A histidine supplies the only ring among the side chains of this binding site, a mostly helical surface where leucines and isoleucines lie between polar and charged residues. The target is an Hpt domain-containing protein from Thermodesulfobacteriota, and its partner is a 64-residue minibinder. Every structure and binding effect described here is computed, and none is measured.

Target sequence: MDDTSALPLERPDIILDLDRLKKNCNNKLDIVVELLNHLQQKSGPKWIAAIEQGINSNNSEEVREVCHGMKGASATIFAWRISNLALEFEYLARDSAIQELSSRMPELTKLFNELSEWVKHQPELT

Starting binder: MSDLFADLDPETLIRVFEIAVDAGMPDFAERVLGGMRDLSPEQEERVEAIEERLERARRREAAQ

Co-folded model of the target and the binder:
């Protein structure tokens, strides 16, 4: 039996904790939207391109560094599934598992697409 | 022109600034920083600490 049942999960398996993000932005939805747009339109593409560059150059340390940053950045705005996948990718890069990273890149692209679709269905954000 | 930071109190601006820096959004973080005013000395010290993290993030980006 897990002793953490009365506490929030540290890294929950959800796409985005919108309530916590809203609270941390003092419920200023304009700010929340700006952060989420930046994540989807700028951060995501930049991270994907940087990881692909590291994979293509067989530079696992470069991939690890990008994944480490993605993990922290995503967690800061409570985009937990992206952060959790970044943690997994960080460990794979640490182990020099470049082929597995390459084969799993579609999972990362899929998560950003899922976030985009999820955000579209939040009435308070549209 | 809509001003995203109009009427935000200093504590909210600092919180958003820290979020933007730690979320890897230095251009947005600089916009938030530019909107700050009327900070207490304690608040200025907190902002300076966050600015150091922003500077490190900028240096890492420039090196890649």
């Amino acid at each position: 039996m897990d002793d953490t049942s009365a506490l929030p999960l540290e890294r929950p398996d959800i796409i985005l904790d919108l309530d916590r993000l809203k609270k941390n932005c003092n419920n200023k939805l304009d700010i929340v939207v700006e952060l989420l747009n930046h994540l989807q339109q700028k951060s995501g593409p930049k991270w994907i391109a940087a990881i692909e560059q590291g994979i293509n150059s067989n530079n696992s340390e470069e991939v690890r560094e990008v994944c480490h940053g993605m993990k922290g950045a995503s967690a800061t705005i409570f985009a937990w599934r992206i952060s959790n996948l970044a943690l997994e990718f960080e460990y794979l890069a640490r182990d020099s598992a470049i082929q597995e990273l390459s084969s799993r890149m579609p999972e990362l692209t899929k998560l950003f697409n899922e976030l985009s679709e999820w955000v579209k269905h939040q009435p308070e954000l549209t | 022109m809509s001003d995203l930071f109009a009427d935000l109190d200093p504590e909210t601006l600092i919180r958003v600034f820290e979020i933007a820096v730690d979320a890897g959004m230095p251009d947005f973080a600089e916009r938030v920083l530019g909107g700050m005013r009327d900070l207490s000395p304690e608040q200025e010290e907190r902002v300076e600490a966050i600015e150091e993290r922003l500077e490190r993030a900028r240096r890492r980006e420039a090196a890649q």

The binder meets the target mainly through its opening loop, its first two helices and the loop joining them. Each variant is built on the best design so far, called the reference, and compared with it.

Will Ile19Val + Ala23Gln + Met25Phe + Glu61Asp let the binder engage the target more strongly? No, far less strongly, by prediction. In the reference, Ile19 rests on the target's Asn24 and Leu35, Ala23 on Thr76, and Met25 on Leu35, His38 and Leu39, while Glu61 forms a salt bridge with Lys46. The variant has no reliable pose, so the loss cannot be traced to one substitution.

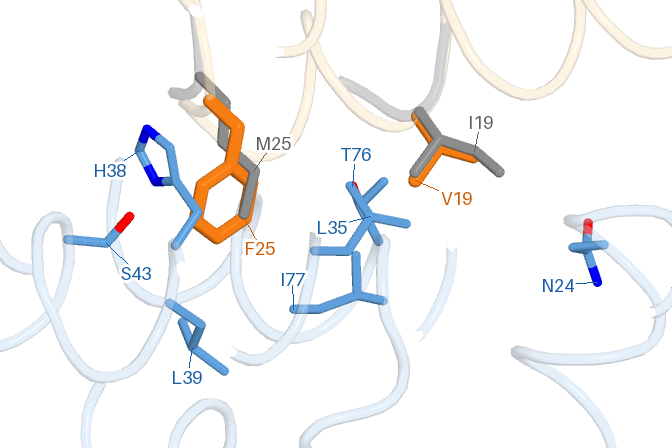
Met25Phe and Ile19Val, overlaid on the reference pose near the target's Asn24, Leu35 and His38, with old side chains gray, new ones orange and target residues blue. Dashes in these pictures mark polar contacts in a single prediction; the description keeps to bonds found in a majority of the models.

Would Leu4Val + Leu8Phe + Asp9Glu + Asp22Glu help or hurt the interaction? Hurt, and badly, in the model. Leu4 and Leu8 normally cover the target's Ile31 and its neighbours, Asp9 grazes Asn26, and Asp22 lies against Thr76. Each substitution keeps its chemical class, yet the binder can no longer be placed with confidence, leaving the cause open.

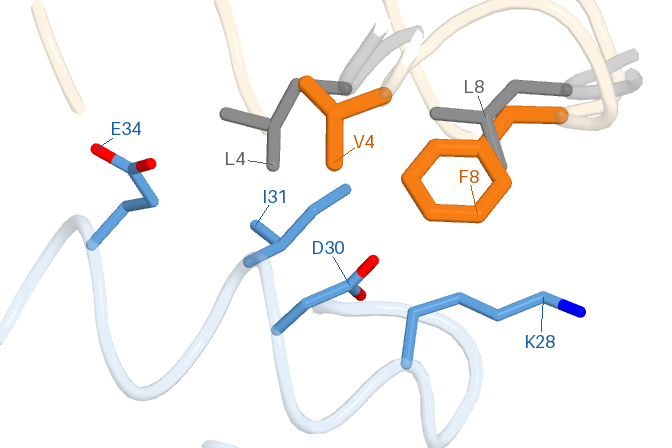
Leu8Phe and Leu4Val beside the target's Lys28, Asp30, Ile31 and Glu34.

Does Gly24Leu give better predicted affinity than the reference has? Yes, far better. The glycine, in the loop after the binder's first helix, hardly reaches the target's Ala73, whereas leucine packs against both Gly69 and Ala73. Such small residues leave a helix face open, and a larger nonpolar side chain probably covers it well. This variant becomes the reference.

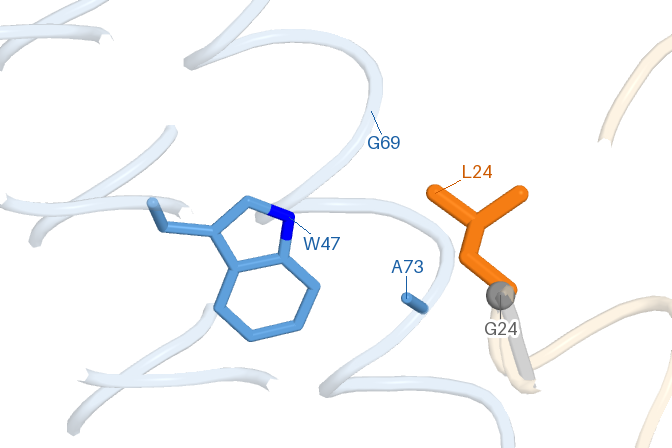
Gly24Leu with the target's Trp47, Gly69 and Ala73.

What's the verdict on Gln64Leu? Neutral: computed binding is essentially unchanged. The binder's last residue only brushes the target's Lys46, and leucine finds no lasting partner. A nonpolar group presumably gains little without a surface to bury against.

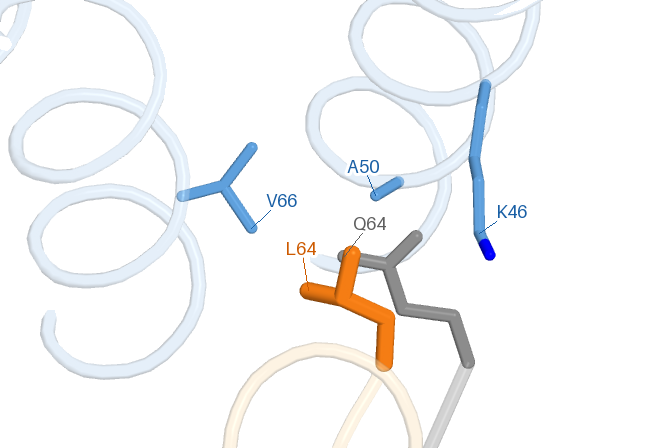
Gln64Leu near the target's Lys46, Ala50 and Val66.

Is Met25Arg deleterious to binding? Yes, it is predicted to be severely so. Methionine reaches from the binder's loop to the target's Leu35, His38 and Leu39. With arginine, the binder adopts a different pose and the new side chain lies against Asn24. A charge is probably hard to accommodate beside those leucines.

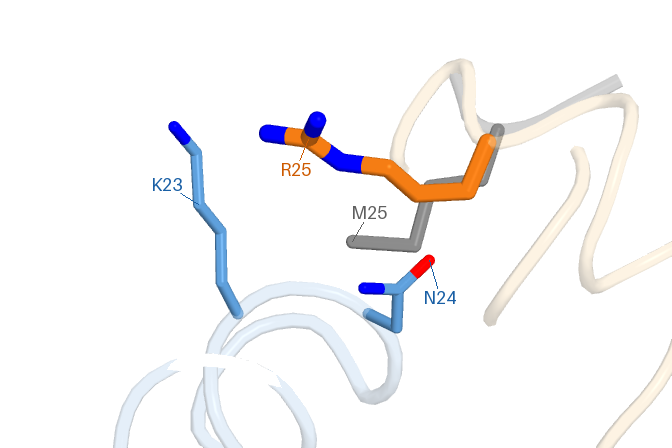
Met25Arg near the target's Lys23 and Asn24, with the old binder overlaid on the new pose.

Will Leu4Phe + Leu8Met + Met25Tyr + Phe28Ser strengthen the binder's hold? No, the modelled hold is far weaker. No dependable pose emerges to replace the contacts of Leu4 around the target's Ile31, Leu8 on Lys28, Met25 around His38, and Phe28 on Glu34 and Leu35. Changing both Met25 and Phe28 may deprive the target's Leu35 of nonpolar cover.

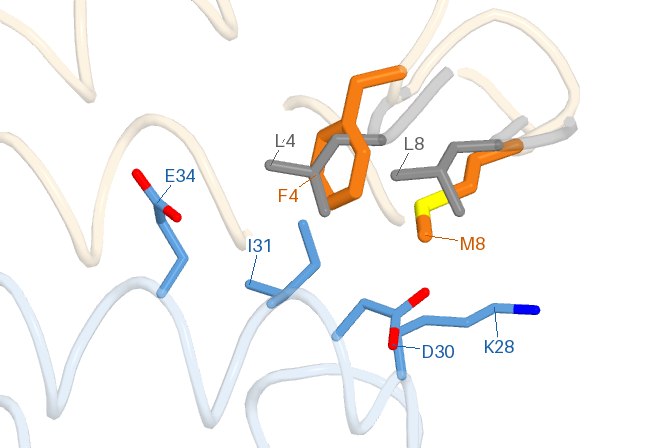
Leu4Phe and Leu8Met, overlaid on the reference pose by the target's Lys28, Asp30, Ile31 and Glu34.

Would Met25Tyr alone help or hurt? It is predicted to hurt greatly. Tyrosine keeps contact with the target's His38 and adds a hydrogen bond to Glu34, but loses Leu35 and Leu39. A rigid ring apparently cannot follow methionine's flexible path to the leucines, and the polar bond does not compensate. This substitution could suffice to explain the previous variant's loss.

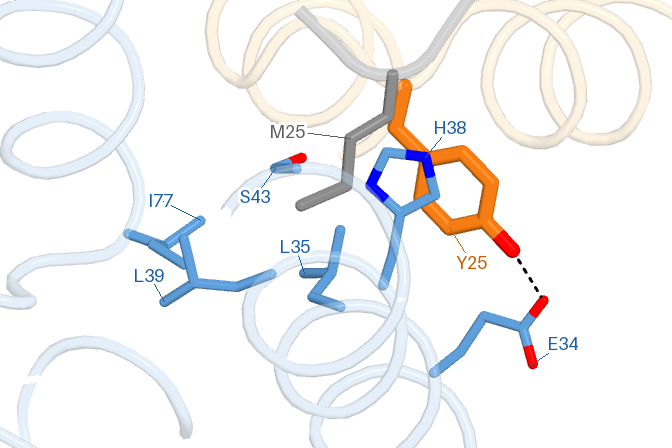
Met25Tyr among the target's Glu34, Leu35, His38 and Leu39.

Does Leu8Ser + Arg15Gly + Ile19Val + Asp22Gln improve on the reference's affinity? No, predicted affinity is poorer. Gln22 gains a hydrogen bond to the target's Thr76, and the binder's Phe28 now meets His38. However, Gly15 gives up the target's Asn24, Val19 only skims Asn24 and Leu35, and Ser8 loosens from Lys28. The thinner packing plausibly outweighs the gains.

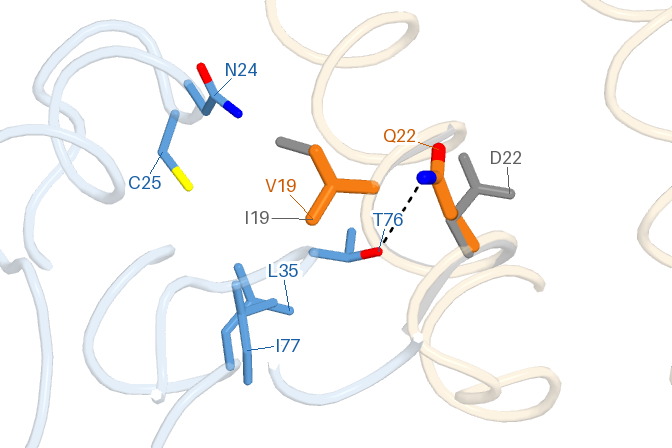
Ile19Val and Asp22Gln with the target's Asn24, Leu35 and Thr76.

What's the verdict on Leu4Ser + Leu8Ile + Glu61Arg + Gln64Val? Neutral, with about the same modelled binding. Ser4 leaves the target's Asp30, Ile31 and Glu34, the binder's Phe5 slips off Ile31, and Arg61 loses the salt bridge to Lys46. Ile8 shifts from the target's Lys28 to Ile31, and Val64 grazes Glu65. Either the lost contacts matter little or Ile8 makes up for them.

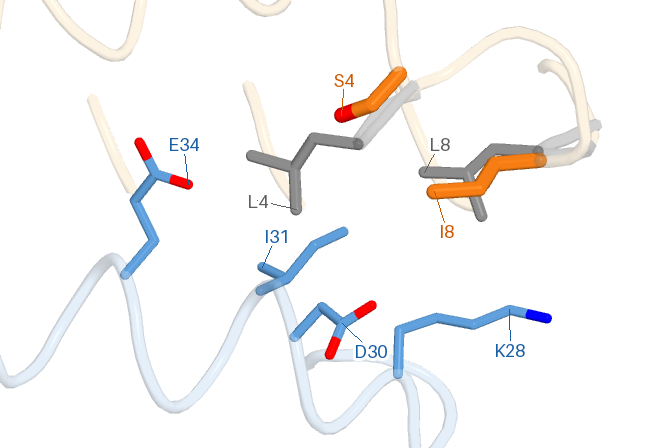
Leu4Ser and Leu8Ile beside the target's Lys28, Asp30, Ile31 and Glu34.

Is Gln64Tyr deleterious? No, it is computed to be neutral. A glancing contact with the target's Lys46 gives way to an equally faint one with Glu65. The binder's tip seems too peripheral for even a large ring to matter.

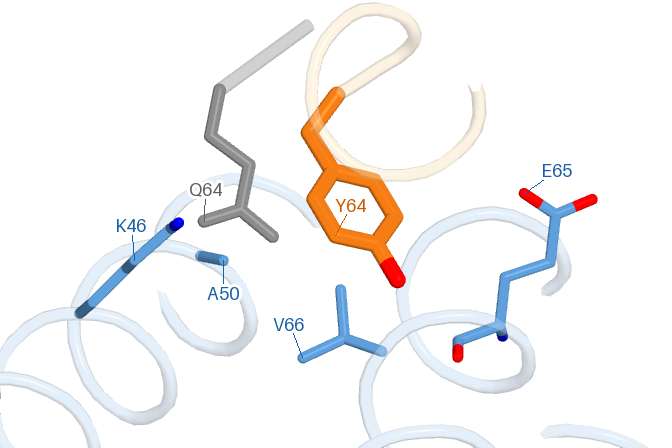
Gln64Tyr near the target's Lys46 and Glu65.

Will Arg15Leu + Val16Ala + Ile19Ala + Phe28Met let the binder engage more strongly? No, predicted engagement falls sharply. Ala16 still meets the target's Ile31, and Met28 keeps Glu34 and Leu35, but Ala19 retains only Leu35 and Leu15 scarcely reaches Asn24. The binder's Leu4 and Thr12 also lose packing against Ile31 and Asn26, respectively. Shortening several side chains along the first helix likely loosens its fit.

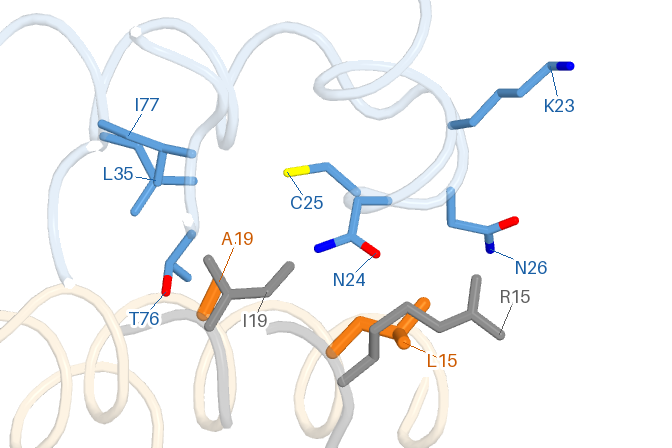
Ile19Ala and Arg15Leu with the target's Asn24, Asn26 and Leu35.

Would Phe5Val + Leu8Tyr + Ile19Val + Ala23Ser help or hurt? Hurt, according to the model. Tyr8 adds packing and a hydrogen bond to the target's Asp30, Ser23 settles against Ala73 and Thr76, and the backbone of Asp22 bonds to Thr76. Meanwhile, Val5 loses the target's Ile31, Val19 loses Asn24, and Thr12 moves its packing from Asn26 to Lys28. Again, new polar contacts seem not to repay lost packing.

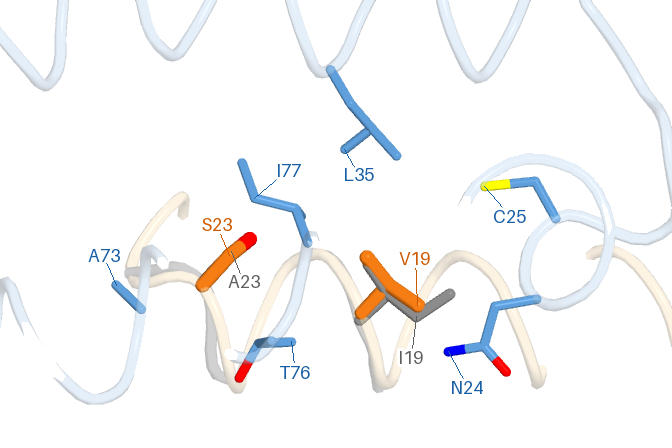
Ile19Val and Ala23Ser with the target's Asn24, Leu35, Ala73 and Thr76.

Does Ala23Lys give the binder better affinity? No, far poorer affinity is predicted. Alanine, at the end of the first helix, lightly touches the target's Ala73, Thr76 and Ile77, while the lysine variant has no trustworthy pose. Light contact need not mean spare room, and this uncharged spot may be too tight for a long, charged chain.

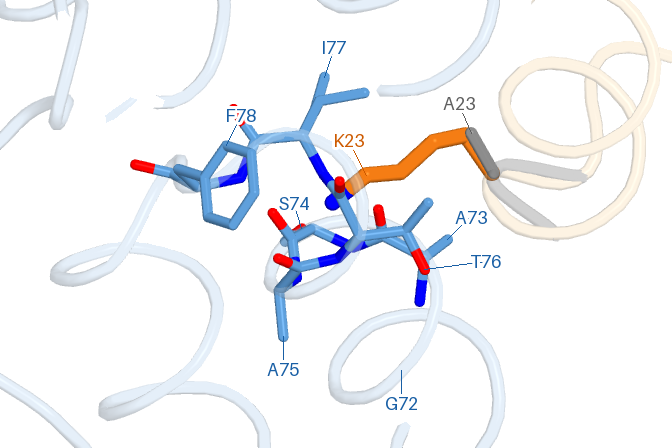
Ala23Lys, overlaid on the reference pose by the target's Ala73, Thr76 and Ile77.

What's the verdict on Leu8Gln + Ala23Arg + Phe28Asn + Gln64Arg? Unfavourable, with much weaker computed binding. No convincing pose is found. Arg23 may share lysine's difficulty near the target's Thr76, but polar residues also replace Leu8, which lay on Lys28, and Phe28, which lay on Glu34 and Leu35. Only position 64 had little contact to lose and a history of tolerating change.

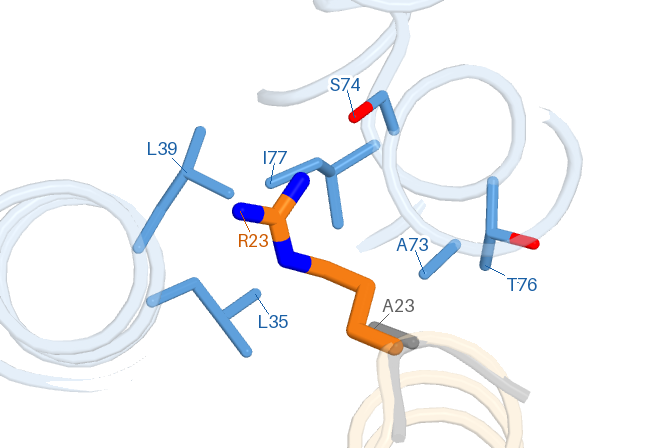
Ala23Arg, overlaid on the reference pose near the target's Ala73, Thr76 and Ile77.

Is Leu4Ser deleterious on its own? No, its predicted effect is neutral. Leucine lies across the target's Asp30, Ile31 and Glu34, whereas serine just brushes Asp30. That packing appears dispensable, perhaps because other binder residues also cover Ile31. The reference keeps its leucine.

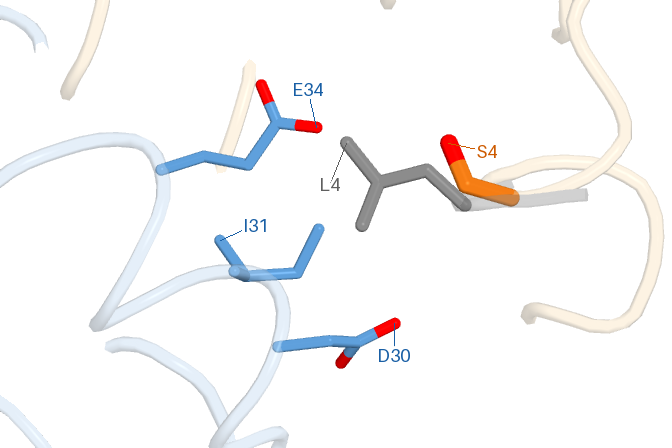
Leu4Ser beside the target's Asp30, Ile31 and Glu34.

Will Val16Ile + Asp22Gly + Glu48Arg + Ala57Val let the binder engage more strongly? Yes, more strongly, by prediction. Ile16 keeps valine's contact with the target's Ile31 while offering more nonpolar surface. Gly22 trades packing on Thr76 for a backbone hydrogen bond to it, and the binder's Met1 now meets Glu34. Positions 48 and 57, in the third helix, make no sustained target contact before or after. No substitution can be credited alone, and all pass into the new reference.

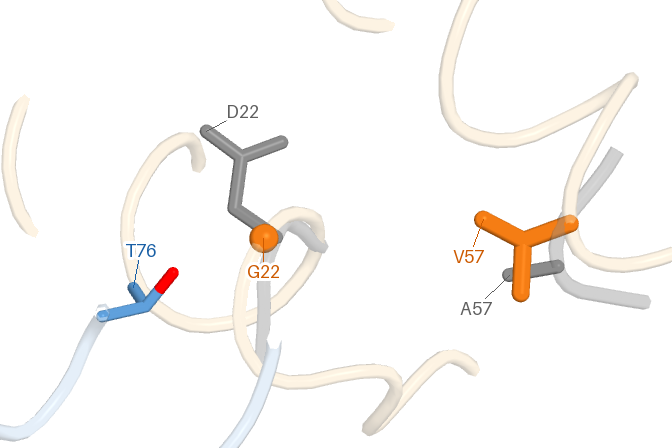
Asp22Gly and Ala57Val, with the target's Thr76.

Would Leu4Val + Ile16Met + Met25Ala + Phe28Leu help or hurt? Hurt, by a wide computed margin. Val4, Met16 and Leu28 all meet the target's Ile31, but Ala25 keeps only His38, abandoning both leucines, and Leu28 holds Leu35 without Glu34. The binder's Leu24 gains a backbone hydrogen bond to His38, while Met1, Thr12 and Arg15 lose contacts. Removing methionine's reach at 25 is a likely contributor.

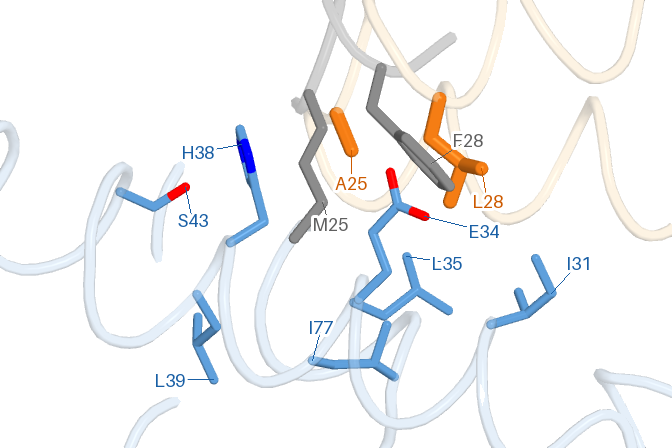
Met25Ala and Phe28Leu with the target's Ile31, Glu34, Leu35, His38 and Leu39.

Does Arg15Phe give better affinity than the reference has? No, modelled affinity is far poorer. The ring keeps arginine's contact with the target's Asn24 and adds Leu21 and Phe78, but the binder's Met25 comes off Leu35 and Met1 off Glu34. Seating the ring may shift the binder, trading central packing for contacts at the edge.

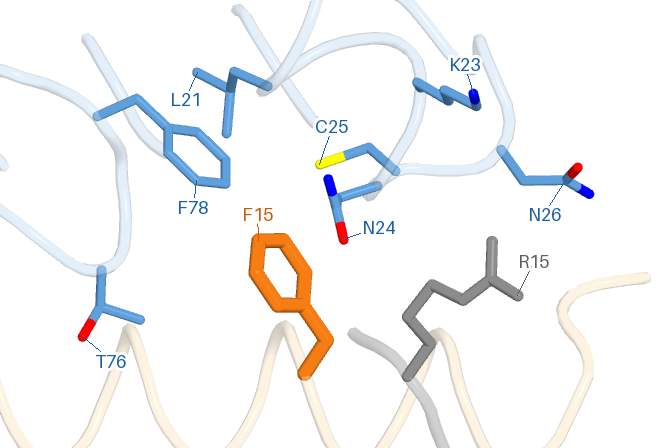
Arg15Phe with the target's Leu21, Asn24 and Phe78.

The best design overall carries Val16Ile + Asp22Gly + Gly24Leu + Glu48Arg + Ala57Val. It is predicted to bind far better than the starting binder, with a confidently modelled interface.

Final binder: MSDLFADLDPETLIRIFEIAVGALMPDFAERVLGGMRDLSPEQEERVRAIEERLERVRRREAAQ

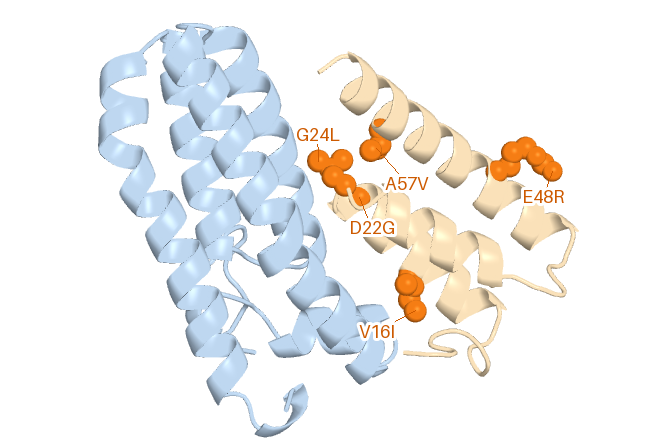
The final complex, with the target pale blue, the binder pale orange and side chains that differ from the start as orange spheres.

The predictions favour nonpolar side chains in the loop after the binder's first helix: leucine at 24 to cover the target's Gly69 and Ala73, and flexible methionine at 25 to span Leu35, His38 and Leu39. Beside them, they favour a small residue at 23 and arginine at 15, against the target's Asn24. Evidence from combined substitutions also supports Ile19 and Phe28 over the target's Leu35, Ile16 on Ile31, and Gly22 with its backbone bonded to Thr76. Binder positions 4 and 64 are more forgiving, and the salt bridge from Glu61 appears expendable. The changes to avoid are long, charged side chains at 23 or 25, tyrosine at 25, phenylalanine at 15, and any new hydrogen bond or edge contact that costs packing on the target's Leu35.